The target is a DOMON-like domain-containing protein.

Target sequence: MASYELSAFDRFHAVSVVGAIEQQAPHTLNVGFWIRDPNQLIVWPQEVAAHPRQDFLWEETCFEIFVGVHDEDYYREINLSPSQAWQSYQFEEYRYPESMPPLAAYDIELNHLKRTHYGLNVSLDLGQFMQQHRLKWANLYLGLTAVLKTKEGMQYYAMQHSGKSADFHNKRDWLHQF

Starting minibinder sequence: KEMSSDIAFAVRVVRSIKKNSSVESRGGDSNETRKTILEIMLLYIDDLDEDEKKLFYDLLKEEEE

The two are predicted to dock like this:
């Protein structure tokens, strides 16, 4: 298990975000996001029944997991809404294909997704993705990000911001190794 | 049941932060970041209701033994 403080691109410090990552054999990924928002700046989307797949979750407060593969260009993006909606996208390389919405992936399954009063807890099954590509945990690396819709505007949180703009698809910023 | 699962996960996070103060290879971790994460977790714990707090501390104590 490892924990990371996420930081806003724009030097916004009014909200603190922590992500924790736990692998569980054989293919389960557990992630928790913890939020400290003492001034109640975050706008939370309304909770929906069940866990529907929805596109464009990043237009509201949304937590994201990027699953990269060492020495390969392809990756997965998982979007997780406090509303309980979610989506998984597949990319062959940096932001490709360029379709909007991105191409959905069906090789990552949601075990559970829960809005907590401190943030969001998720459990993902990576089994189909890892088995189809003959991957072990050591082949993977992980990025954690968040889009926070605040009363003062949108803020983009990540483990690291190496680029000149907020860009969650920069693989150099996906810092977690297994 | 779901609340219990969430509290158990929070317990594991707190233990990991305390235990890993001398352990390498946790990308991006530093002493300052570790301190910040622990402070956020403690504030979260203080905001739990009394039943949730009791469960958290009971689970934390069980693993210390």
């Amino acid at each position: 298990m490892a924990s990371y403080e996420l930081s806003a691109f724009d030097r916004f410090h009014a909200v603190s975000v922590v992500g924790a990552i736990e692998q569980q054999a054989p293919h389960t990924l557990n992630v928790g996001f913890w939020i400290r928002d003492p001034n109640q700046l975050i706008v939370w989307p309304q909770e929906v029944a069940a866990h529907p797949r929805q596109d464009f979750l990043w237009e509201e407060t949304c937590f994201e997991i990027f699953v990269g593969v060492h020495d390969e260009d392809y990756y997965r993006e998982i979007n997780l809404s406090p509303s309980q909606a979610w989506q998984s996208y597949q990319f062959e390389e940096y932001r490709y294909p360029e379709s909007m919405p991105p191409l959905a992936a069906y090789d990552i399954e949601l075990n559970h997704l829960k809005r907590t009063h401190y943030g969001l807890n998720v459990s993902l099954d990576l089994g189909q993705f890892m088995q189809q590509h003959r991957l072990k945990w050591a082949n993977l690396y992980l990025g954690l990000t968040a889009v926070l819709k605040t009363k003062e505007g949108m803020q983009y949180y990540a483990m690291q911001h190496s680029g000149k703009s907020a860009d969650f698809h920069n693989k150099r910023d996906w810092l977690h190794q297994f | 049941k779901e609340m219990s699962s969430d509290i158990a996960f929070a317990v594991r996070v707190v233990r990991s932060i305390k235990k890993n103060s001398s352990v390498e290879s946790r990308g991006g971790d530093s002493n300052e970041t570790r301190k910040t994460i622990l402070e956020i977790m403690l504030l979260y714990i203080d905001d739990l209701d009394e039943d949730e707090k009791k469960l958290f501390y009971d689970l934390l104590k069980e693993e210390e033994e």

Every structure and every change in binding described here is a computational prediction, and none has been checked by experiment.

## I37Q

Following I37Q, predicted binding to the target is essentially unaltered. Ile37, on the binder's second helix, rests against the target's strand residues Ser3, Tyr4 and Val18. Glutamine keeps Ser3 and Val18, gives up Tyr4 and adds a hydrogen bond to Ser3. The polar gain may roughly repay the lost packing. The starting sequence remains the working design.

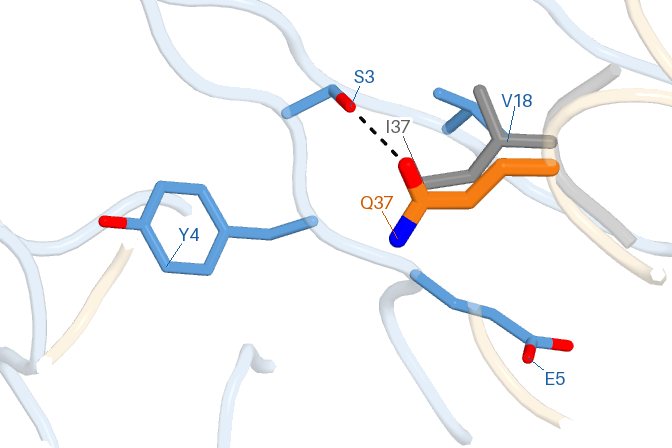
I37Q beside target Ser3, Tyr4, Glu5 and Val18, with the old side chain in gray, the new one in orange and target residues in blue. Each close-up shows one of several predicted models, with close polar atoms joined by dashes; only those that persist from model to model count as bonds in the text.

## Y44E

Y44E is likely a setback for predicted binding. Tyr44, on the binder's second helix, lies against target Trp34 and Tyr118. Glutamate keeps Tyr118 and reaches target His117, but leaves Trp34. Among other adjustments, binder Ser16 loses its hydrogen bond to the backbone of target Met1. A carboxylate is probably a poor replacement for a ring among aromatic neighbours, and Tyr44 stays.

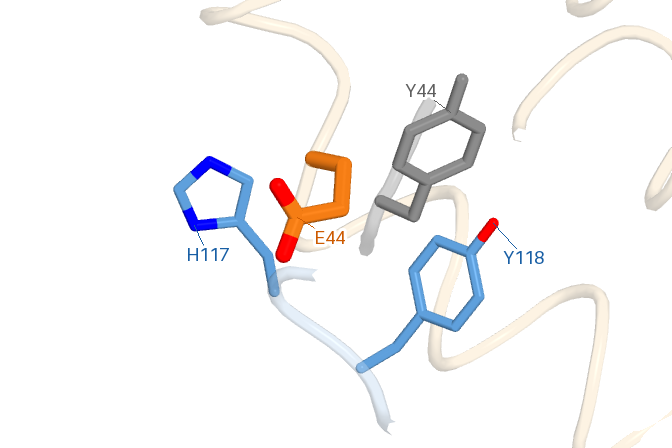
Y44E near target His117 and Tyr118, with the old binder laid onto the new pose.

## L43A

Variant L43A is predicted to be affinity-enhancing. At this position on the second helix, leucine and alanine both touch target Arg36, so the contacts do not explain the gain. One possibility is that a bulky hydrocarbon is an awkward neighbour for the charged, well-hydrated end of an arginine. L43A enters the working design.

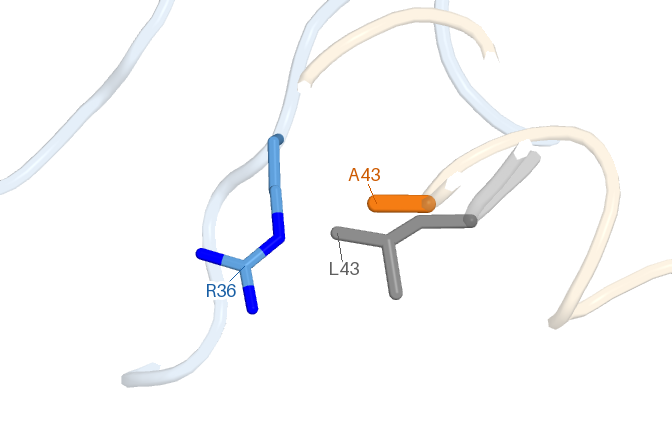
L43A beside target Arg36.

## F9E

With F9E, modelled binding weakens sharply. Phe9, on the binder's first helix, spreads its ring across target Met1, Glu22, Asn30, Val31, Gly32, Trp34 and Asn121. The glutamate candidate cannot be placed reliably on the target, so its contacts are unknown. Removing the ring and bringing a negative charge near target Glu22 could both contribute. Phe9 is retained.

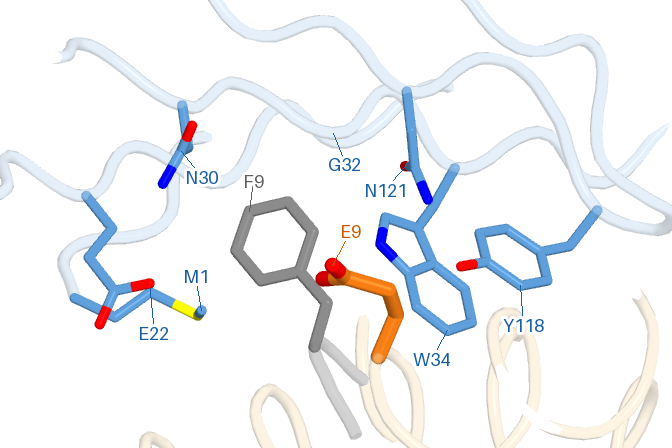
F9E among target Met1, Glu22, Asn30, Gly32, Trp34, Tyr118 and Asn121.

## S16I

Following S16I, computed binding is reduced. The binder's Ser16, on the first helix, touches target Met1 and forms a hydrogen bond to its backbone. Isoleucine still touches Met1 but has no hydroxyl to make that bond, and its extra nonpolar surface apparently fails to compensate. The candidate is set aside.

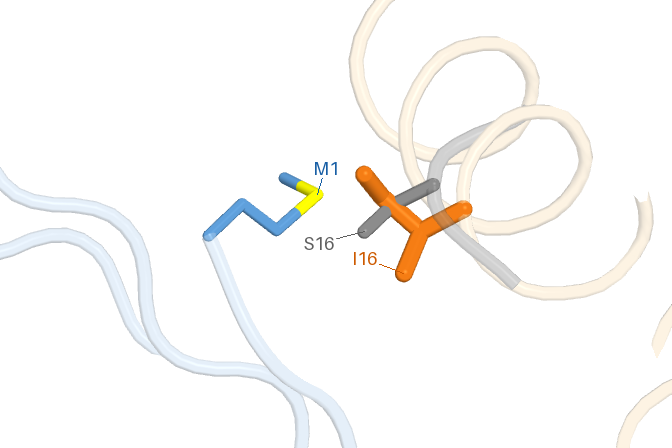
S16I beside target Met1.

## F9V/I40A

F9V/I40A is predicted to be a severe setback. The pair shortens a side chain on each helix: Phe9, which covers the patch around target Gly32 and Trp34, and Ile40, which meets target Ser16 and Val18. No dependable arrangement of the complex emerges. Lost packing is a plausible cause, but this candidate cannot divide the cost between its substitutions. Neither is kept.

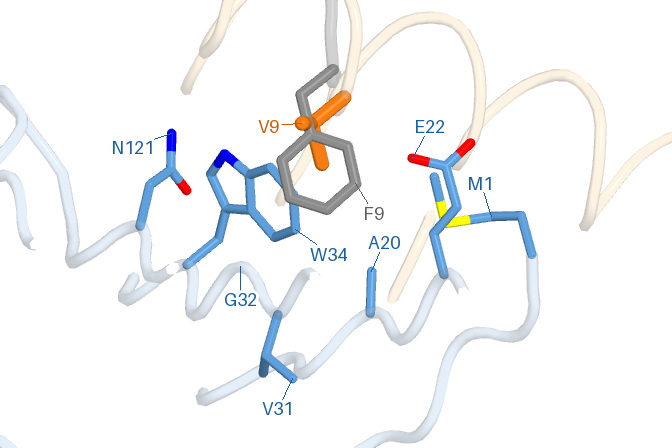
The F9V substitution among target Met1, Ala20, Glu22, Val31, Gly32, Trp34 and Asn121.

## F9I

Variant F9I is modelled as strongly affinity-lowering. Of the broad target patch beneath binder Phe9, isoleucine reaches only Trp34. Nearby, binder Val13 loses target Ala20, while binder Arg12 picks up target Met1.

Since isoleucine is also hydrophobic, the result points to shape. Target Gly32 has no side chain, and probably leaves a shallow floor that a flat ring can cover and a shorter, branched group cannot. The working design keeps Phe9.

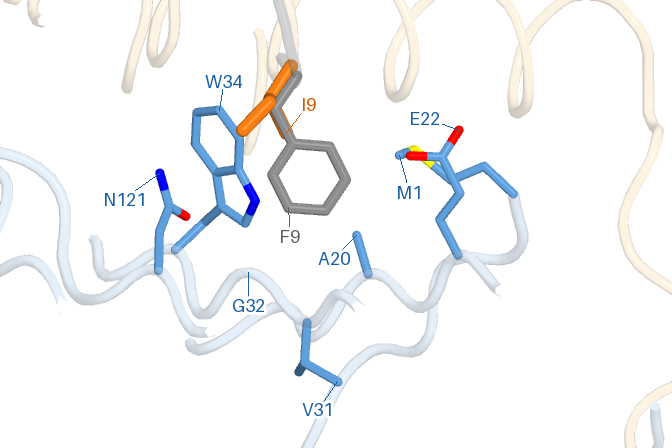
F9I among target Met1, Ala20, Glu22, Val31, Gly32, Trp34 and Asn121.

## A10V/I37L

With A10V/I37L, predicted binding weakens. Ala10 on the first helix only grazes target Trp34, and valine finds no lasting partner. On the second helix, Leu37 keeps target Val18 but exchanges Ser3, Tyr4 and Glu5 for Trp34.

The binder shifts, and its Thr33 takes over the vacated patch. Binder Val13, Ile40 and Tyr44 lose target Ala20, Ser16 and Trp34, respectively. Either substitution could drive this rearrangement, and both are dropped.

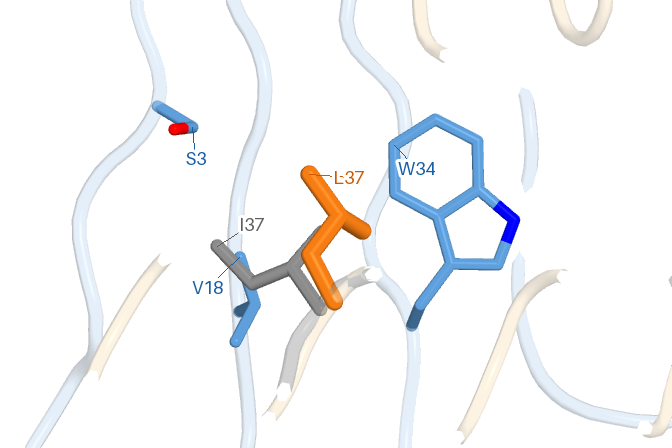
The I37L substitution near target Ser3, Val18 and Trp34, with the old binder laid onto the new pose.

## I40V/L42K

Following I40V/L42K, computed binding is enhanced. Both positions lie on the second helix. Where Ile40 meets target Ser16 and Val18, the smaller valine also reaches Trp34, Ile35 and Arg36, perhaps because the helix can settle closer to the strands. Binder Arg12 gains packing against target Glu22, while binder Ile37 and Tyr44 lose target Glu5 and Tyr118, respectively.

Binder position 42 has no persistent target contact as either residue, although lysine may suit a solvent-facing site. The gain belongs to the pair, and both substitutions join L43A in the working design.

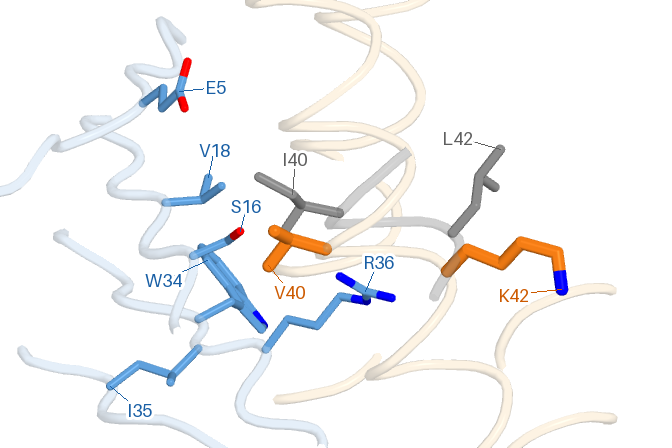
I40V/L42K with target Glu5, Ser16, Val18, Trp34, Ile35 and Arg36.

## A43E

A43E is likely a wash for predicted binding. Glutamate keeps alanine's contact with target Arg36 and adds a salt bridge to it. Surface ion pairs often yield little, because both charges must give up some water to meet. That glutamate matches alanine also suggests that size alone is not leucine's drawback here. Ala43 stays.

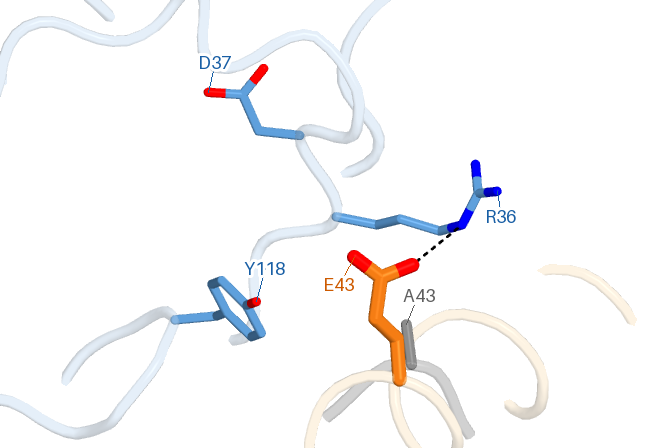
A43E near target Arg36, Asp37 and Tyr118.

## A10Y

Variant A10Y is predicted to lower affinity greatly. Binder Ala10 brushes target Trp34, and tyrosine makes only glancing contact with Trp34 and target Tyr118. These contacts do not account for so large a loss. The ring may crowd the binder's own helices or disturb their seating on the target. The candidate is not carried forward.

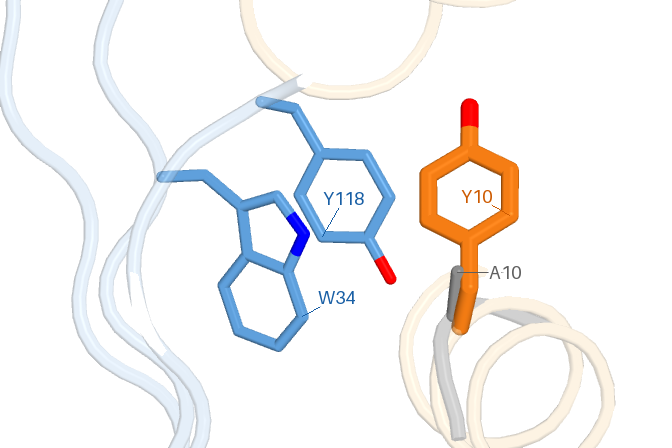
A10Y beside target Trp34 and Tyr118.

## D47E

With D47E, modelled binding holds steady. Asp47, on the binder's second helix, touches target Tyr118 and forms a hydrogen bond with it. The longer glutamate loses that bond but lies against both His117 and Tyr118 in the target loop, and binder Glu24 gains contact with target Tyr4. With the charge conserved, the exchange appears even. Asp47 is retained.

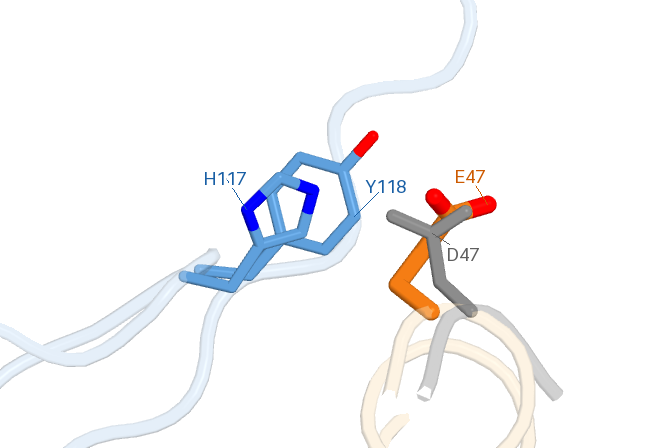
D47E beside target His117 and Tyr118.

## D6F

Following D6F, predicted binding is about the same. Asp6, on the binder's first helix, forms a salt bridge with target Lys114 and a hydrogen bond with target Asn121. Phenylalanine replaces these with packing against target Trp34, Thr116, Leu120 and Asn121. Other contacts adjust, with binder Phe9 trading target Asn121 for Ala20. The newly covered surface may offset the lost polar bonds, and the working design is unchanged.

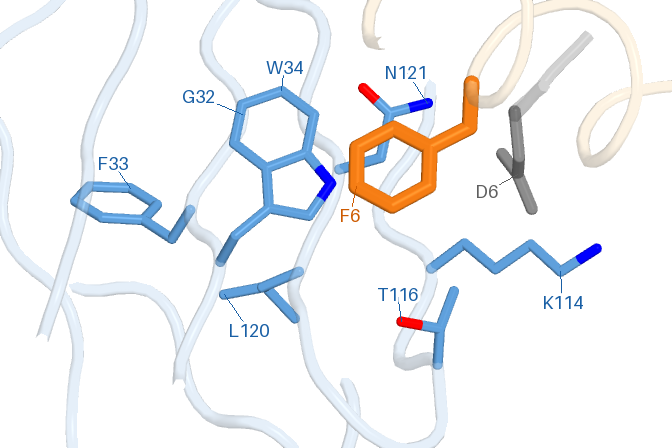
D6F among target Gly32, Phe33, Trp34, Lys114, Thr116, Leu120 and Asn121.

## V13A/I17V

V13A/I17V is expected to make little difference to binding. Both substitutions trim the first helix. Ala13 keeps target Trp34, loses Met1 and Ala20, and forms a hydrogen bond through its backbone to target Ser3. Val17 only skims Ser3, which Ile17 contacts more fully. Binder Ser16 also gains a hydrogen bond to Ser3, while binder Phe9 loses target Asn121. New polar bonds may balance the thinner packing, and neither substitution is adopted.

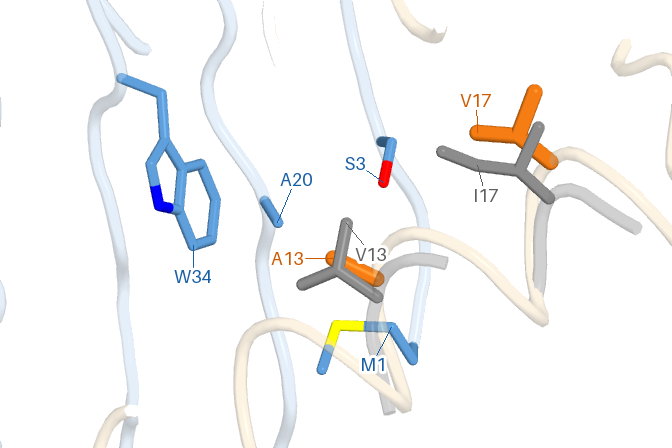
V13A/I17V near target Met1, Ser3, Ala20 and Trp34.

## A10S

Variant A10S is computed to be affinity-preserving. Serine, like alanine, makes only marginal contact with target Trp34. Set beside the tyrosine result, this suggests that binder position 10 needs a small side chain and can accept some polarity. Ala10 remains.

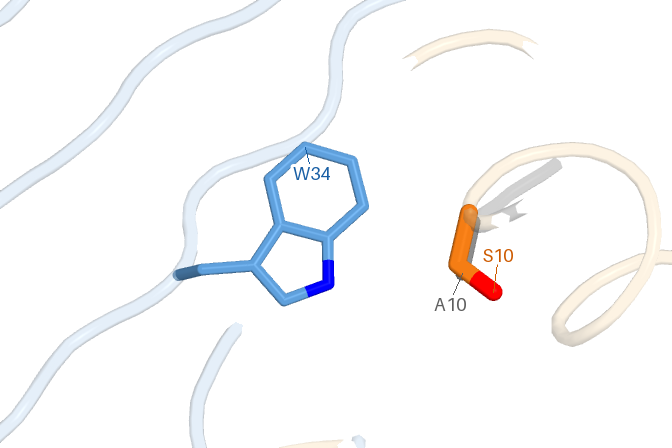
A10S beside target Trp34.

## V40T

With V40T, predicted binding holds steady. Threonine has nearly the shape of valine, with a hydroxyl in place of one methyl group. It keeps target Val18, Trp34, Ile35 and Arg36 but loses target Ser16, and binder Arg12 loses its packing against target Glu22. A compact branched shape seems to matter more here than strict hydrophobicity. The working design keeps Val40.

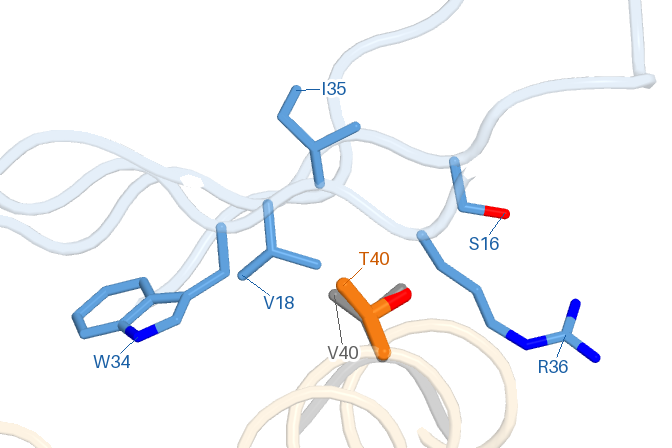
V40T among target Ser16, Val18, Trp34, Ile35 and Arg36.

## D6Q

Following D6Q, computed binding is little changed. Glutamine still lies against target Lys114, but lacks aspartate's salt bridge to it and the hydrogen bond to target Asn121. Binder Glu2 gains contact with Lys114 and may compensate in part. Together with D6F, this implies that the polar bonds of binder Asp6 are replaceable. The substitution is not taken up.

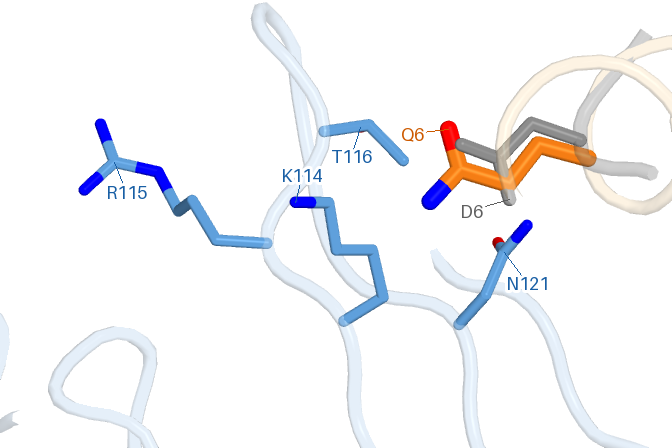
D6Q near target Lys114, Arg115, Thr116 and Asn121.

## I37K

I37K is likely an improvement in predicted binding. Lysine preserves isoleucine's packing against target Ser3, Tyr4 and Val18, and adds hydrogen bonds to both the backbone and the side chain of Ser3. Binder Ile17 loses its contact with that serine.

Lysine's long hydrocarbon stem can apparently stand in for isoleucine while its amino group serves the polar atoms of the strand. Glutamine, tried in the starting sequence, also bonds to Ser3 but gives up Tyr4, which may explain why it only breaks even. I37K is carried forward.

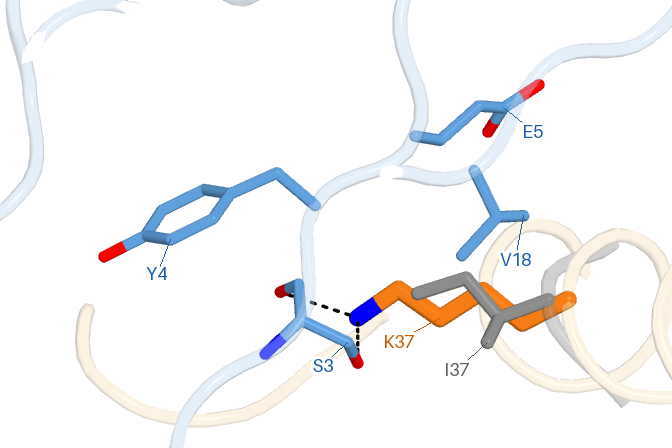
I37K beside target Ser3, Tyr4, Glu5 and Val18.

## The resulting design

The best design overall combines I37K/I40V/L42K/L43A, all on the second helix. It is predicted to bind far better than the starting minibinder, and its interface is modelled with confidence.

Final sequence: KEMSSDIAFAVRVVRSIKKNSSVESRGGDSNETRKTKLEVMKAYIDDLDEDEKKLFYDLLKEEEE

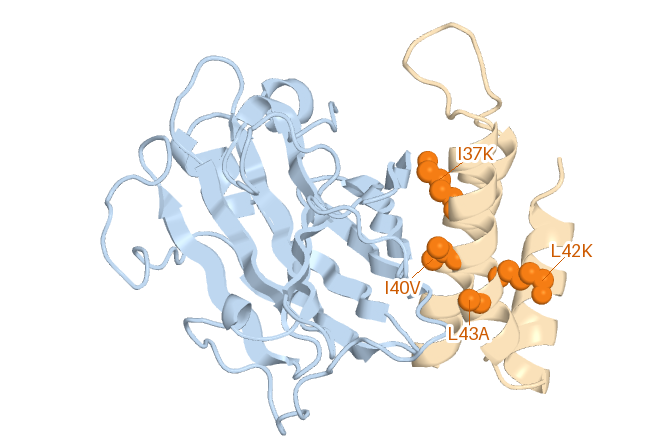
The whole final complex, with the target in pale blue, the binder in pale orange and the side chains that differ from the start as orange spheres.

## What the target asks of a binder

The predictions favor two helices laid over the target's strands around Trp34, which binder Phe9, Val13, Val40, Met41 and Tyr44 all touch. On the first helix, the clearest preference is for the aromatic ring of Phe9 over target Gly32 and its neighbours. Position 10 does best small, as alanine or serine, and position 16 favors serine over isoleucine. Position 6 accepts acidic, amide or aromatic side chains, and positions 13 and 17 tolerate being trimmed together.

On the second helix, the predictions favor lysine at 37, where it can both pack and form hydrogen bonds to target Ser3. Position 40 suits compact valine or threonine, although valine's gain is seen only together with Lys42. Position 43, beside target Arg36, favors alanine over leucine and accepts glutamate about equally. Position 44 prefers tyrosine to glutamate, and position 47 takes either acid.

The changes to avoid, by these predictions, are a branched aliphatic or acidic residue at 9, a large ring at 10, isoleucine at 16, an acid at 44 and the pair A10V/I37L. An added salt bridge or hydrogen bond does not by itself promise better predicted binding, and is best sought where the existing packing can be kept.